The target was an acyl carrier protein from Streptomyces, with this sequence: MSQDTTVRAAGTGDDASSGAIVTDVMVTITGLPPEVCARPTAALANDLGVDSLQLLEIVETLQGRLGIVVADEVTARVRSVADLQDAVARLMAPAS

The starting binder was a nanobody, numbered here sequentially along its chain: EVQLVESGGGLVQAGGSLRLSCVASGISVSNAGLAWYRQPPGNERDWVATINSRVTAYADSVKGRFTVSRDNAKNTLYLQMNSLEPEDTATYYCWDVLRKIWGQGTLVTVSS

Structure prediction before any mutation:
């Protein structure tokens, strides 16, 4: 595992983690509870009702809150909550 | 301003059914993301079900037994609970997801 579990910038604990921020952004955009938005197996379109415009809105918000750049080809491949969480985690991880 | 008021709780025997109501004011249930949570005695609050304009979802423990629905004319969220088990005993709360507003809760007791 090459991912760093150390919190870098946004405060401490679970609320500061990139996973917690992903969940919060999804709750805000979709209006669904965190328990639904945090389910890794949930399909963004079929299970959460996220269309392509909402996906772009989620990505843009994450870029601003986390200071990351998500390439268009990465966005095009995201289908599930886990895909989004993994993409963000990789972009937040230090070089290994 | 925004208020959520639950009702319909009570004592019911295992295997029975009960319908809970959550009457909303200050918002429209047709436009809101709303959820049911429950807190069993001495335990943490657990998510049960949610509904918004696009999605209906259930916790695995209640899937197939519970149904969430809305009545827009009465501005009311419902939770139909069938095949009740003693483990369903809890105080049930209605919750507005974006506004983070809770109702006062309604107690459901399922006896064997």
């Amino acid at each position: 595992m090459s991912q760093d579990t150390t919190v870098r910038a946004a405060g401490t604990g679970d609320d500061a983690s990139s996973g917690a921020i992903v969940t919060d952004v999804m709750v805000t955009i979709t209006g669904l509870p965190p328990e639904v938005c945090a389910r890794p197996t949930a399909a963004l379109a079929n299970d959460l009702g996220v269309d392509s415009l909402q996906l772009l809105e989620i990505v843009e918000t994450l870029q601003g809150r986390l200071g990351i750049v998500v390439a268009d080809e990465v966005t095009a491949r995201v289908r599930s909550v886990a895909d989004l969480q993994d993409a963000v985690a990789r972009l937040m991880a230090p070089a290994s | 301003e925004v208020q959520l008021v639950e009702s319909g709780g009570g004592l019911v025997q295992a295997g029975g059914s009960l319908r809970l109501s959550c009457v909303a004011s200050g918002i429209s249930v047709s436009n809101a993301g709303l959820a049911w949570y429950r807190q069993p005695p001495g335990n943490e609050r657990d998510w049960v079900a949610t509904i918004n304009s696009r999605v209906t979802a259930y916790a695995d423990s209640v899937k197939g037994r519970f149904t969430v629905s809305r009545d827009n004319a009465k501005n009311t969220l419902y939770l139909q609970m069938n095949s009740l088990e003693p483990e369903d005993t809890a105080t049930y709360y209605c919750w507005d997801v974006l506004r983070k507003i809770w109702g006062q809760g309604t107690l459901v007791t399922v006896s064997s």

The site ran from the target's Val27 to Arg39, with a second patch around Leu48 and Gly49. The binder's CDR2 and CDR3 converged on the target's Gly31–Leu32–Pro33 loop. From the binder's framework, Tyr37 hydrogen-bonded to the target's Glu35, and Trp47 lay against Pro33, Glu35, Val36 and Arg39. No experiment stands behind this account: structures and binding outcomes alike are predictions.

Round 1 changed the binder's Asn52 to Leu, Arg54 to Asp, Val55 to Pro and Leu98 to Ile. Asn52 and Arg54 had hydrogen-bonded to the target backbone at Thr30 and Gly49, respectively. Val55 had touched the target's Leu32 and Leu48, and Leu98 its Thr28 and Gly31. The edits rendered the binder far less potent in prediction. No reliable pose remained, and the loss could not be assigned to any one edit.

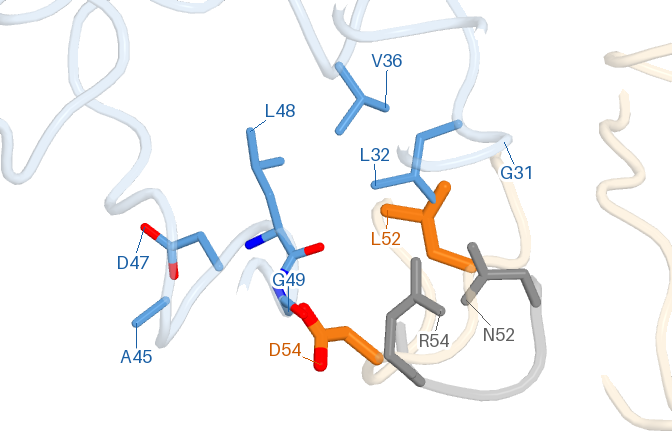
Asn52 to Leu and Arg54 to Asp, overlaid on the earlier pose near the target's Leu32 and Gly49, with old side chains gray, new ones orange and target residues blue. Only one of the repeated predictions is pictured each time, with dashes for its possible hydrogen bonds; the text follows the consensus of the predictions, so the two can differ.

Round 2 took Asn52 to Leu alone, at the CDR2 residue bonded to the target's Thr30 backbone. With this edit, predicted affinity fell steeply. The complex could not be placed with confidence, probably because leucine, though similar in size, cannot hydrogen-bond through its side chain.

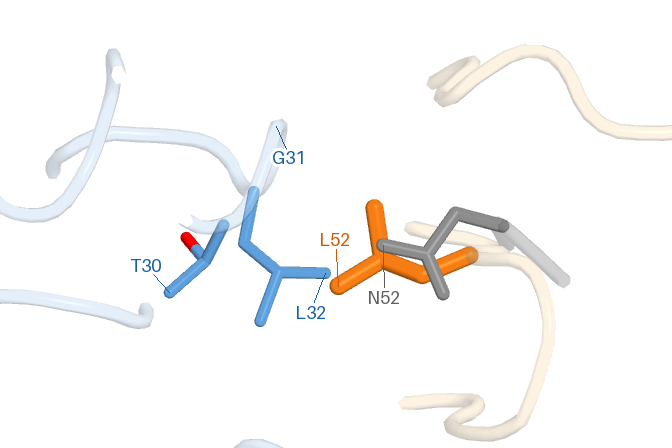
Asn52 to Leu, overlaid on the earlier pose beside the target's Thr30, Gly31 and Leu32.

Round 3 changed Val97 to Pro in CDR3, where valine rested on the target's Gly31, Leu32 and Pro33. The complex was predicted to form much less readily, with no dependable pose. Proline restricts the backbone and lacks valine's branch, so it may have spoiled a close fit.

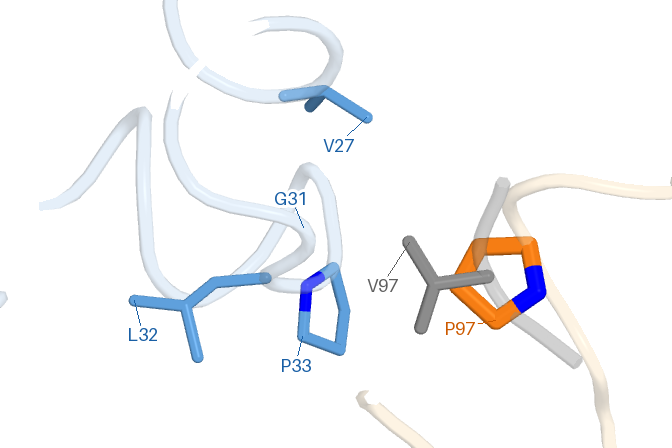
Val97 to Pro, overlaid on the earlier pose at the target's Gly31, Leu32 and Pro33.

Round 4 combined Ser28 to Thr, Ser30 to Glu and Gly33 to Pro in CDR1 with Ala57 to Val in CDR2. Neither serine had a lasting contact, while Gly33 grazed the target's Gly31 and Ala57 its Val36. The set left the modelled binder far less potent and without a settled pose. Such sparse contacts did not explain the loss, though proline might have distorted CDR1.

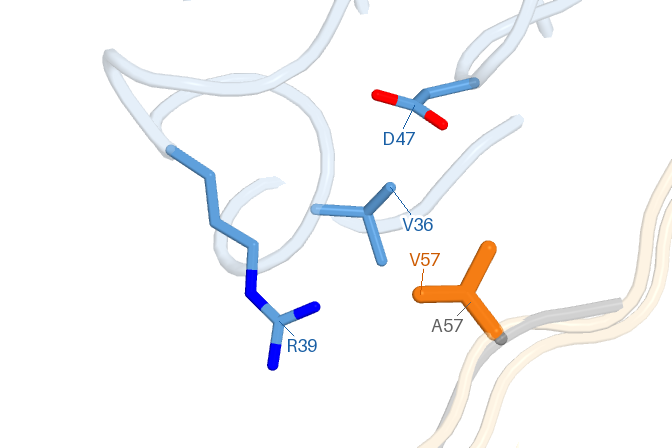
Ala57 to Val, overlaid on the earlier pose near the target's Val36, Arg39 and Asp47.

Round 5 changed Leu98 to Ser, at the CDR3 residue covering the target's Thr28 and Gly31. When serine went in, computed affinity dropped sharply and the pose became uncertain. A short polar side chain presumably could not bury the surface that leucine had covered.

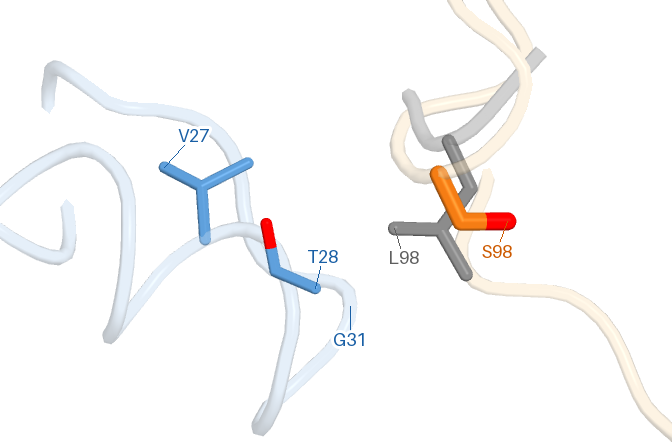
Leu98 to Ser, with the target's Val27, Thr28 and Gly31.

Round 6 changed Arg54 to Val, at the CDR2 residue hydrogen-bonded to the target's Gly49 backbone. The complex was expected to form far less readily, and no convincing pose emerged. Valine likely lacked both the reach and the donor group for that bond, and it also removed a positive charge near the target's Asp51.

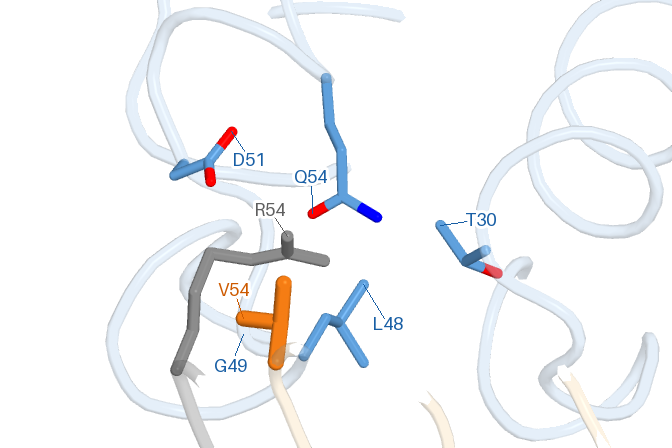
Arg54 to Val, with the target's Gly49, Asp51 and Gln54.

Round 7 tried Leu98 to Phe, again over the target's Thr28 and Gly31. This made the binder much less potent in prediction, with no trustworthy pose. Since both serine and phenylalanine fared badly, the position seemed to require a particular shape as well as nonpolar character.

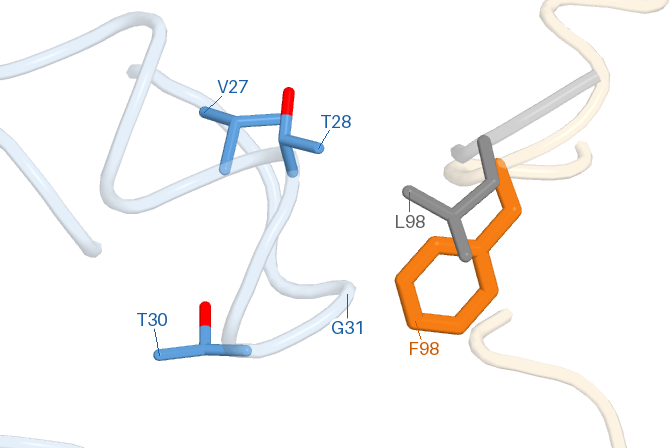
Leu98 to Phe, overlaid on the earlier pose by the target's Thr28 and Gly31.

Round 8 changed Val97 to Ile, adding one carbon where the binder met the target's Gly31, Leu32 and Pro33. Predicted affinity fell a long way, and the pose was no longer secure. Together with the proline result, this suggested a snug fit for valine, with little room to spare.

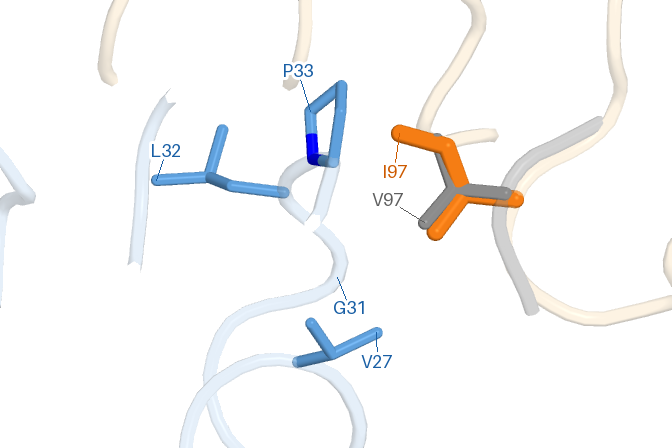
Val97 to Ile, overlaid on the earlier pose against the target's Gly31, Leu32 and Pro33.

Round 9 combined Tyr58 to Asp, Trp95 to Leu, Val97 to Ile and Leu98 to His. The backbone of Tyr58 had bonded to the target's Arg39, Trp95 had touched its Pro34, and the other two had covered the stretch around its Gly31. The modelled complex formed much less readily and had no reliable pose. Isoleucine at 97 could have sufficed for that, so little was learned about the other edits.

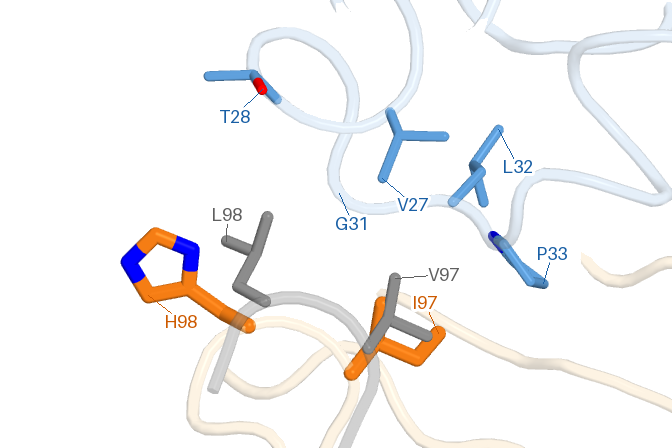
Val97 to Ile and Leu98 to His, with the target's Thr28, Gly31, Leu32 and Pro33.

Round 10 changed Tyr58 to Val, at the CDR2 residue whose backbone bonded to the target's Arg39. The edit rendered the binder more potent in prediction and was carried into the running best. Val58 made no persistent contact, and the binder's Trp47 also lost touch with Arg39. However, its Asn52 now met the target's Leu32, and its Arg54 the target's Gln54. The gain may therefore have come from CDR2 settling differently.

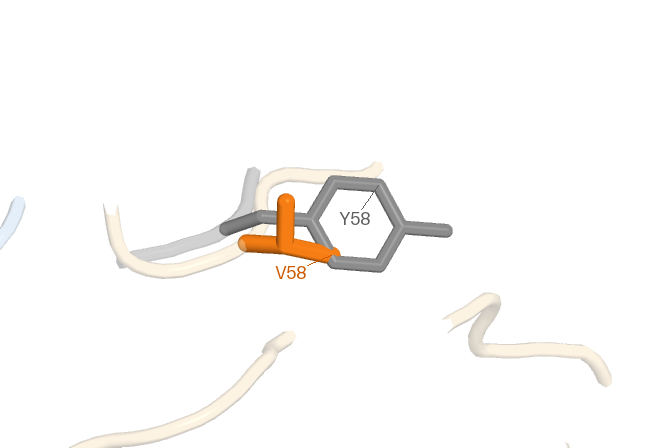
Tyr58 to Val, with the old binder overlaid on the new pose and no target residue near enough to draw.

Round 11 changed Trp95 to Asp in CDR3. In the running best, this tryptophan had no consistent target contact. With aspartate there, expected affinity fell heavily and no credible pose remained. Lost contacts did not account for this; the large ring may have supported the binder's own loop.

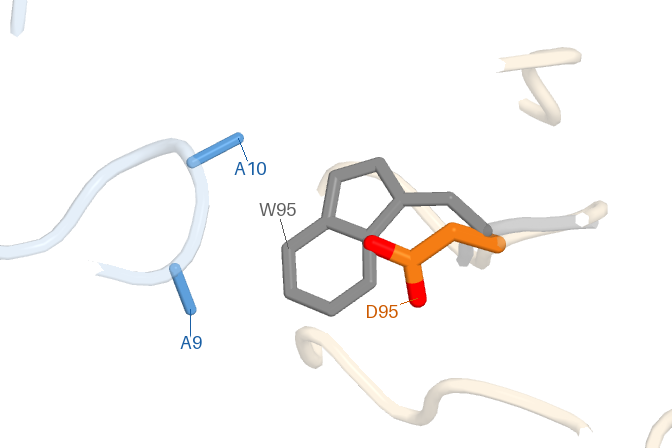
Trp95 to Asp, overlaid on the earlier pose with the target's Ala9 and Ala10.

Round 12 changed Gly33 to Gln, where CDR1 just brushed the target's Gly31. The complex was predicted to form far less readily and could not be confidently placed. A long side chain probably found too little space against the target's loop.

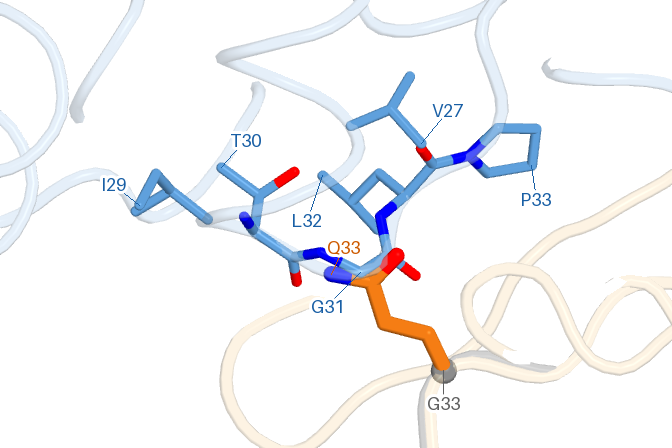
Gly33 to Gln, overlaid on the earlier pose near the target's Thr30, Gly31 and Leu32.

Round 13 took Ala57 to Val by itself, at a CDR2 position that then had no stable contact. The edit made the modelled binder more potent and joined the running best. Val57 packed against the target's Val36, its two extra methyl groups apparently closing a nonpolar gap. Any such benefit had been hidden among the other edits of round 4.

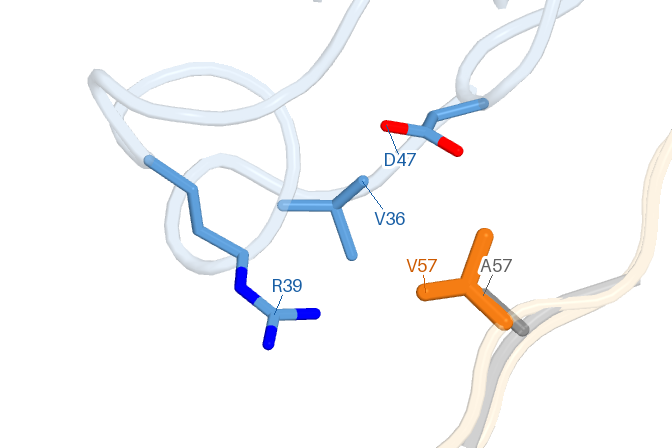
Ala57 to Val, with the target's Val36, Arg39 and Asp47.

Round 14 changed Leu98 to Asp, over the target's Thr28 and Gly31. Computed affinity dropped steeply, leaving the pose in doubt. Aspartate branches as leucine does, but it probably exchanged nonpolar packing for a charge that was costly to bury.

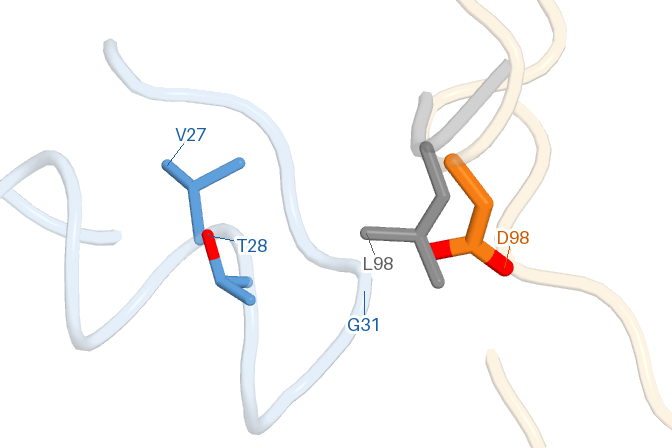
Leu98 to Asp, overlaid on the earlier pose beside the target's Val27, Thr28 and Gly31.

Round 15 combined Asn52 to Asp, Val55 to Ile, Val57 to Ala and Val97 to Ile. Asn52 had engaged the target's Thr30 and Leu32, Val55 its Leu32 and Leu48, Val57 its Val36, and Val97 its Gly31 to Pro33. The complex was expected to form much less readily, with no firm pose. The set removed an amide donor, undid round 13 and repeated round 8, so several causes were plausible.

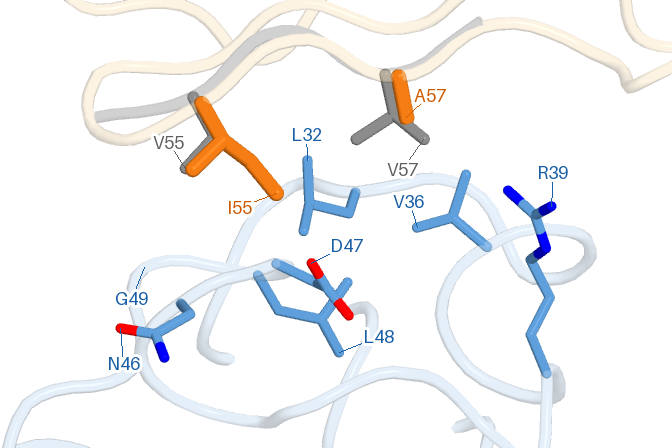
Val55 to Ile and Val57 to Ala, overlaid on the earlier pose near the target's Leu32, Val36 and Leu48.

Round 16 combined Gly33 to Ser, Thr50 to Ser, Arg54 to Lys and Val58 to Tyr. Gly33 had skimmed the target's Gly31, Thr50 had rested on its Pro33, and Val58 had scarcely reached its Arg39. Arg54 by now hydrogen-bonded to the target's Gly49 and Gln54 and formed a salt bridge with Asp51. The edits rendered the binder more potent in prediction, and all four entered the running best.

Ser33 packed on the target's Gly31, suggesting room for a small side chain where glutamine had not fitted. Ser50 kept the Pro33 contact, and Lys54 preserved arginine's hydrogen bonds and salt bridge. Tyr58 and Trp47 both regained the target's Arg39. No edit could be credited alone.

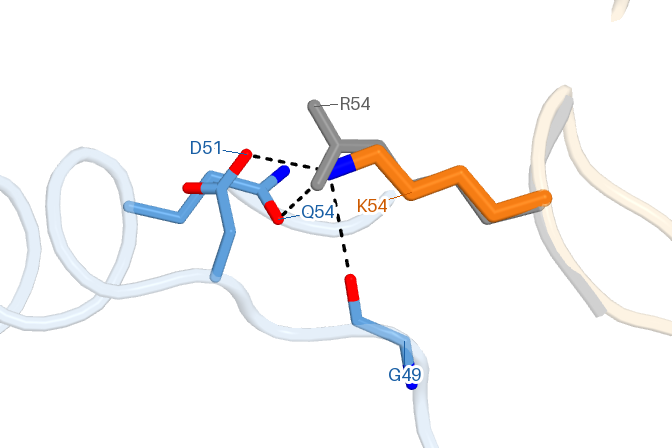
Arg54 to Lys, with the target's Gly49, Asp51 and Gln54.

Round 17 combined Val29 to Ile, Lys54 to Arg, Val55 to Ile and Val97 to Ile. Val29 had no regular contact, Lys54 held the target's Gly49, Asp51 and Gln54, Val55 touched its Leu32 and Leu48, and Val97 its Gly31 to Pro33. With these edits, predicted affinity fell.

Ile29 stayed out of contact, Ile97 kept valine's partners, Ile55 also reached the target's Gly49, and Ser33 gained a bond to its Gly31 backbone. But Arg54 made no hydrogen bond to the target's Gln54, Trp47 lost Arg39, and Leu98 lost Gly31. The bulkier side chains may have nudged their neighbours out of place.

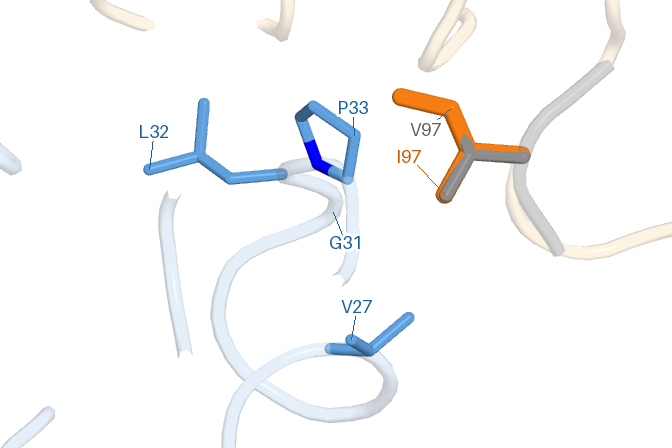
Val97 to Ile at the target's Gly31, Leu32 and Pro33, with the old binder overlaid on the new pose.

Round 18 changed Tyr58 to Leu, at the restored backbone bond to the target's Arg39. The modelled complex formed about as readily, and the running best stood. Leu58 had no lasting contact, so, as in round 10, that bond appeared dispensable.

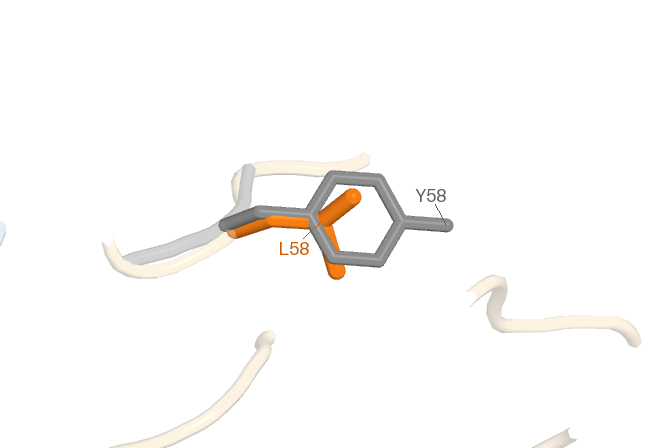
Tyr58 to Leu, with no target residue near enough to draw.

The best design overall came from round 16. It differed from the start by Gly33 to Ser, Thr50 to Ser, Arg54 to Lys and Ala57 to Val, and was predicted to bind far better, with a confidently modelled interface: EVQLVESGGGLVQAGGSLRLSCVASGISVSNASLAWYRQPPGNERDWVASINSKVTVYADSVKGRFTVSRDNAKNTLYLQMNSLEPEDTATYYCWDVLRKIWGQGTLVTVSS

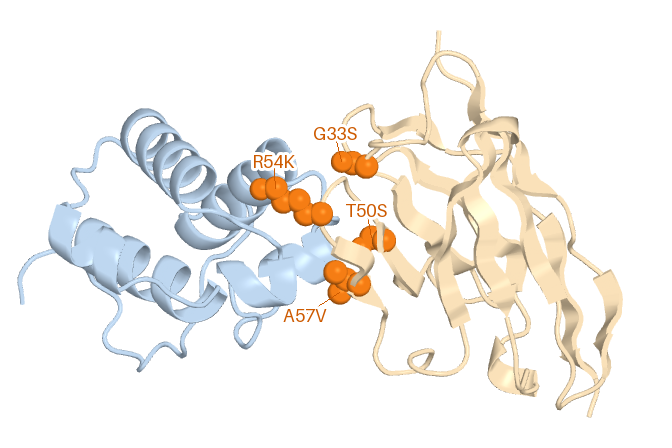
The final complex, with the target pale blue, the binder pale orange and the side chains that differ from the start as orange spheres.

Against this target, the predictions favored a close fit around its Gly31–Leu32–Pro33 loop, supplied by the binder's Val97 and Leu98, a small residue at 33, and Asn52 bonded to the target's Thr30 backbone. They favored a long, positive side chain at binder position 54, facing the target's Gly49, Asp51 and Gln54, and compact nonpolar valines at 55 and 57 against its Leu32, Leu48 and Val36. The binder's Tyr37, Trp47 and Asp60, the last paired with the target's Arg39 in the final model, completed the interface but were never varied.

Binder position 58 tolerated tyrosine, valine or leucine. The predictions disfavored isoleucine or proline at 97, a polar, charged or aromatic replacement at 98, glutamine at 33, aspartate in place of Trp95, and nonpolar side chains in place of the hydrogen-bond donors at 52 and 54.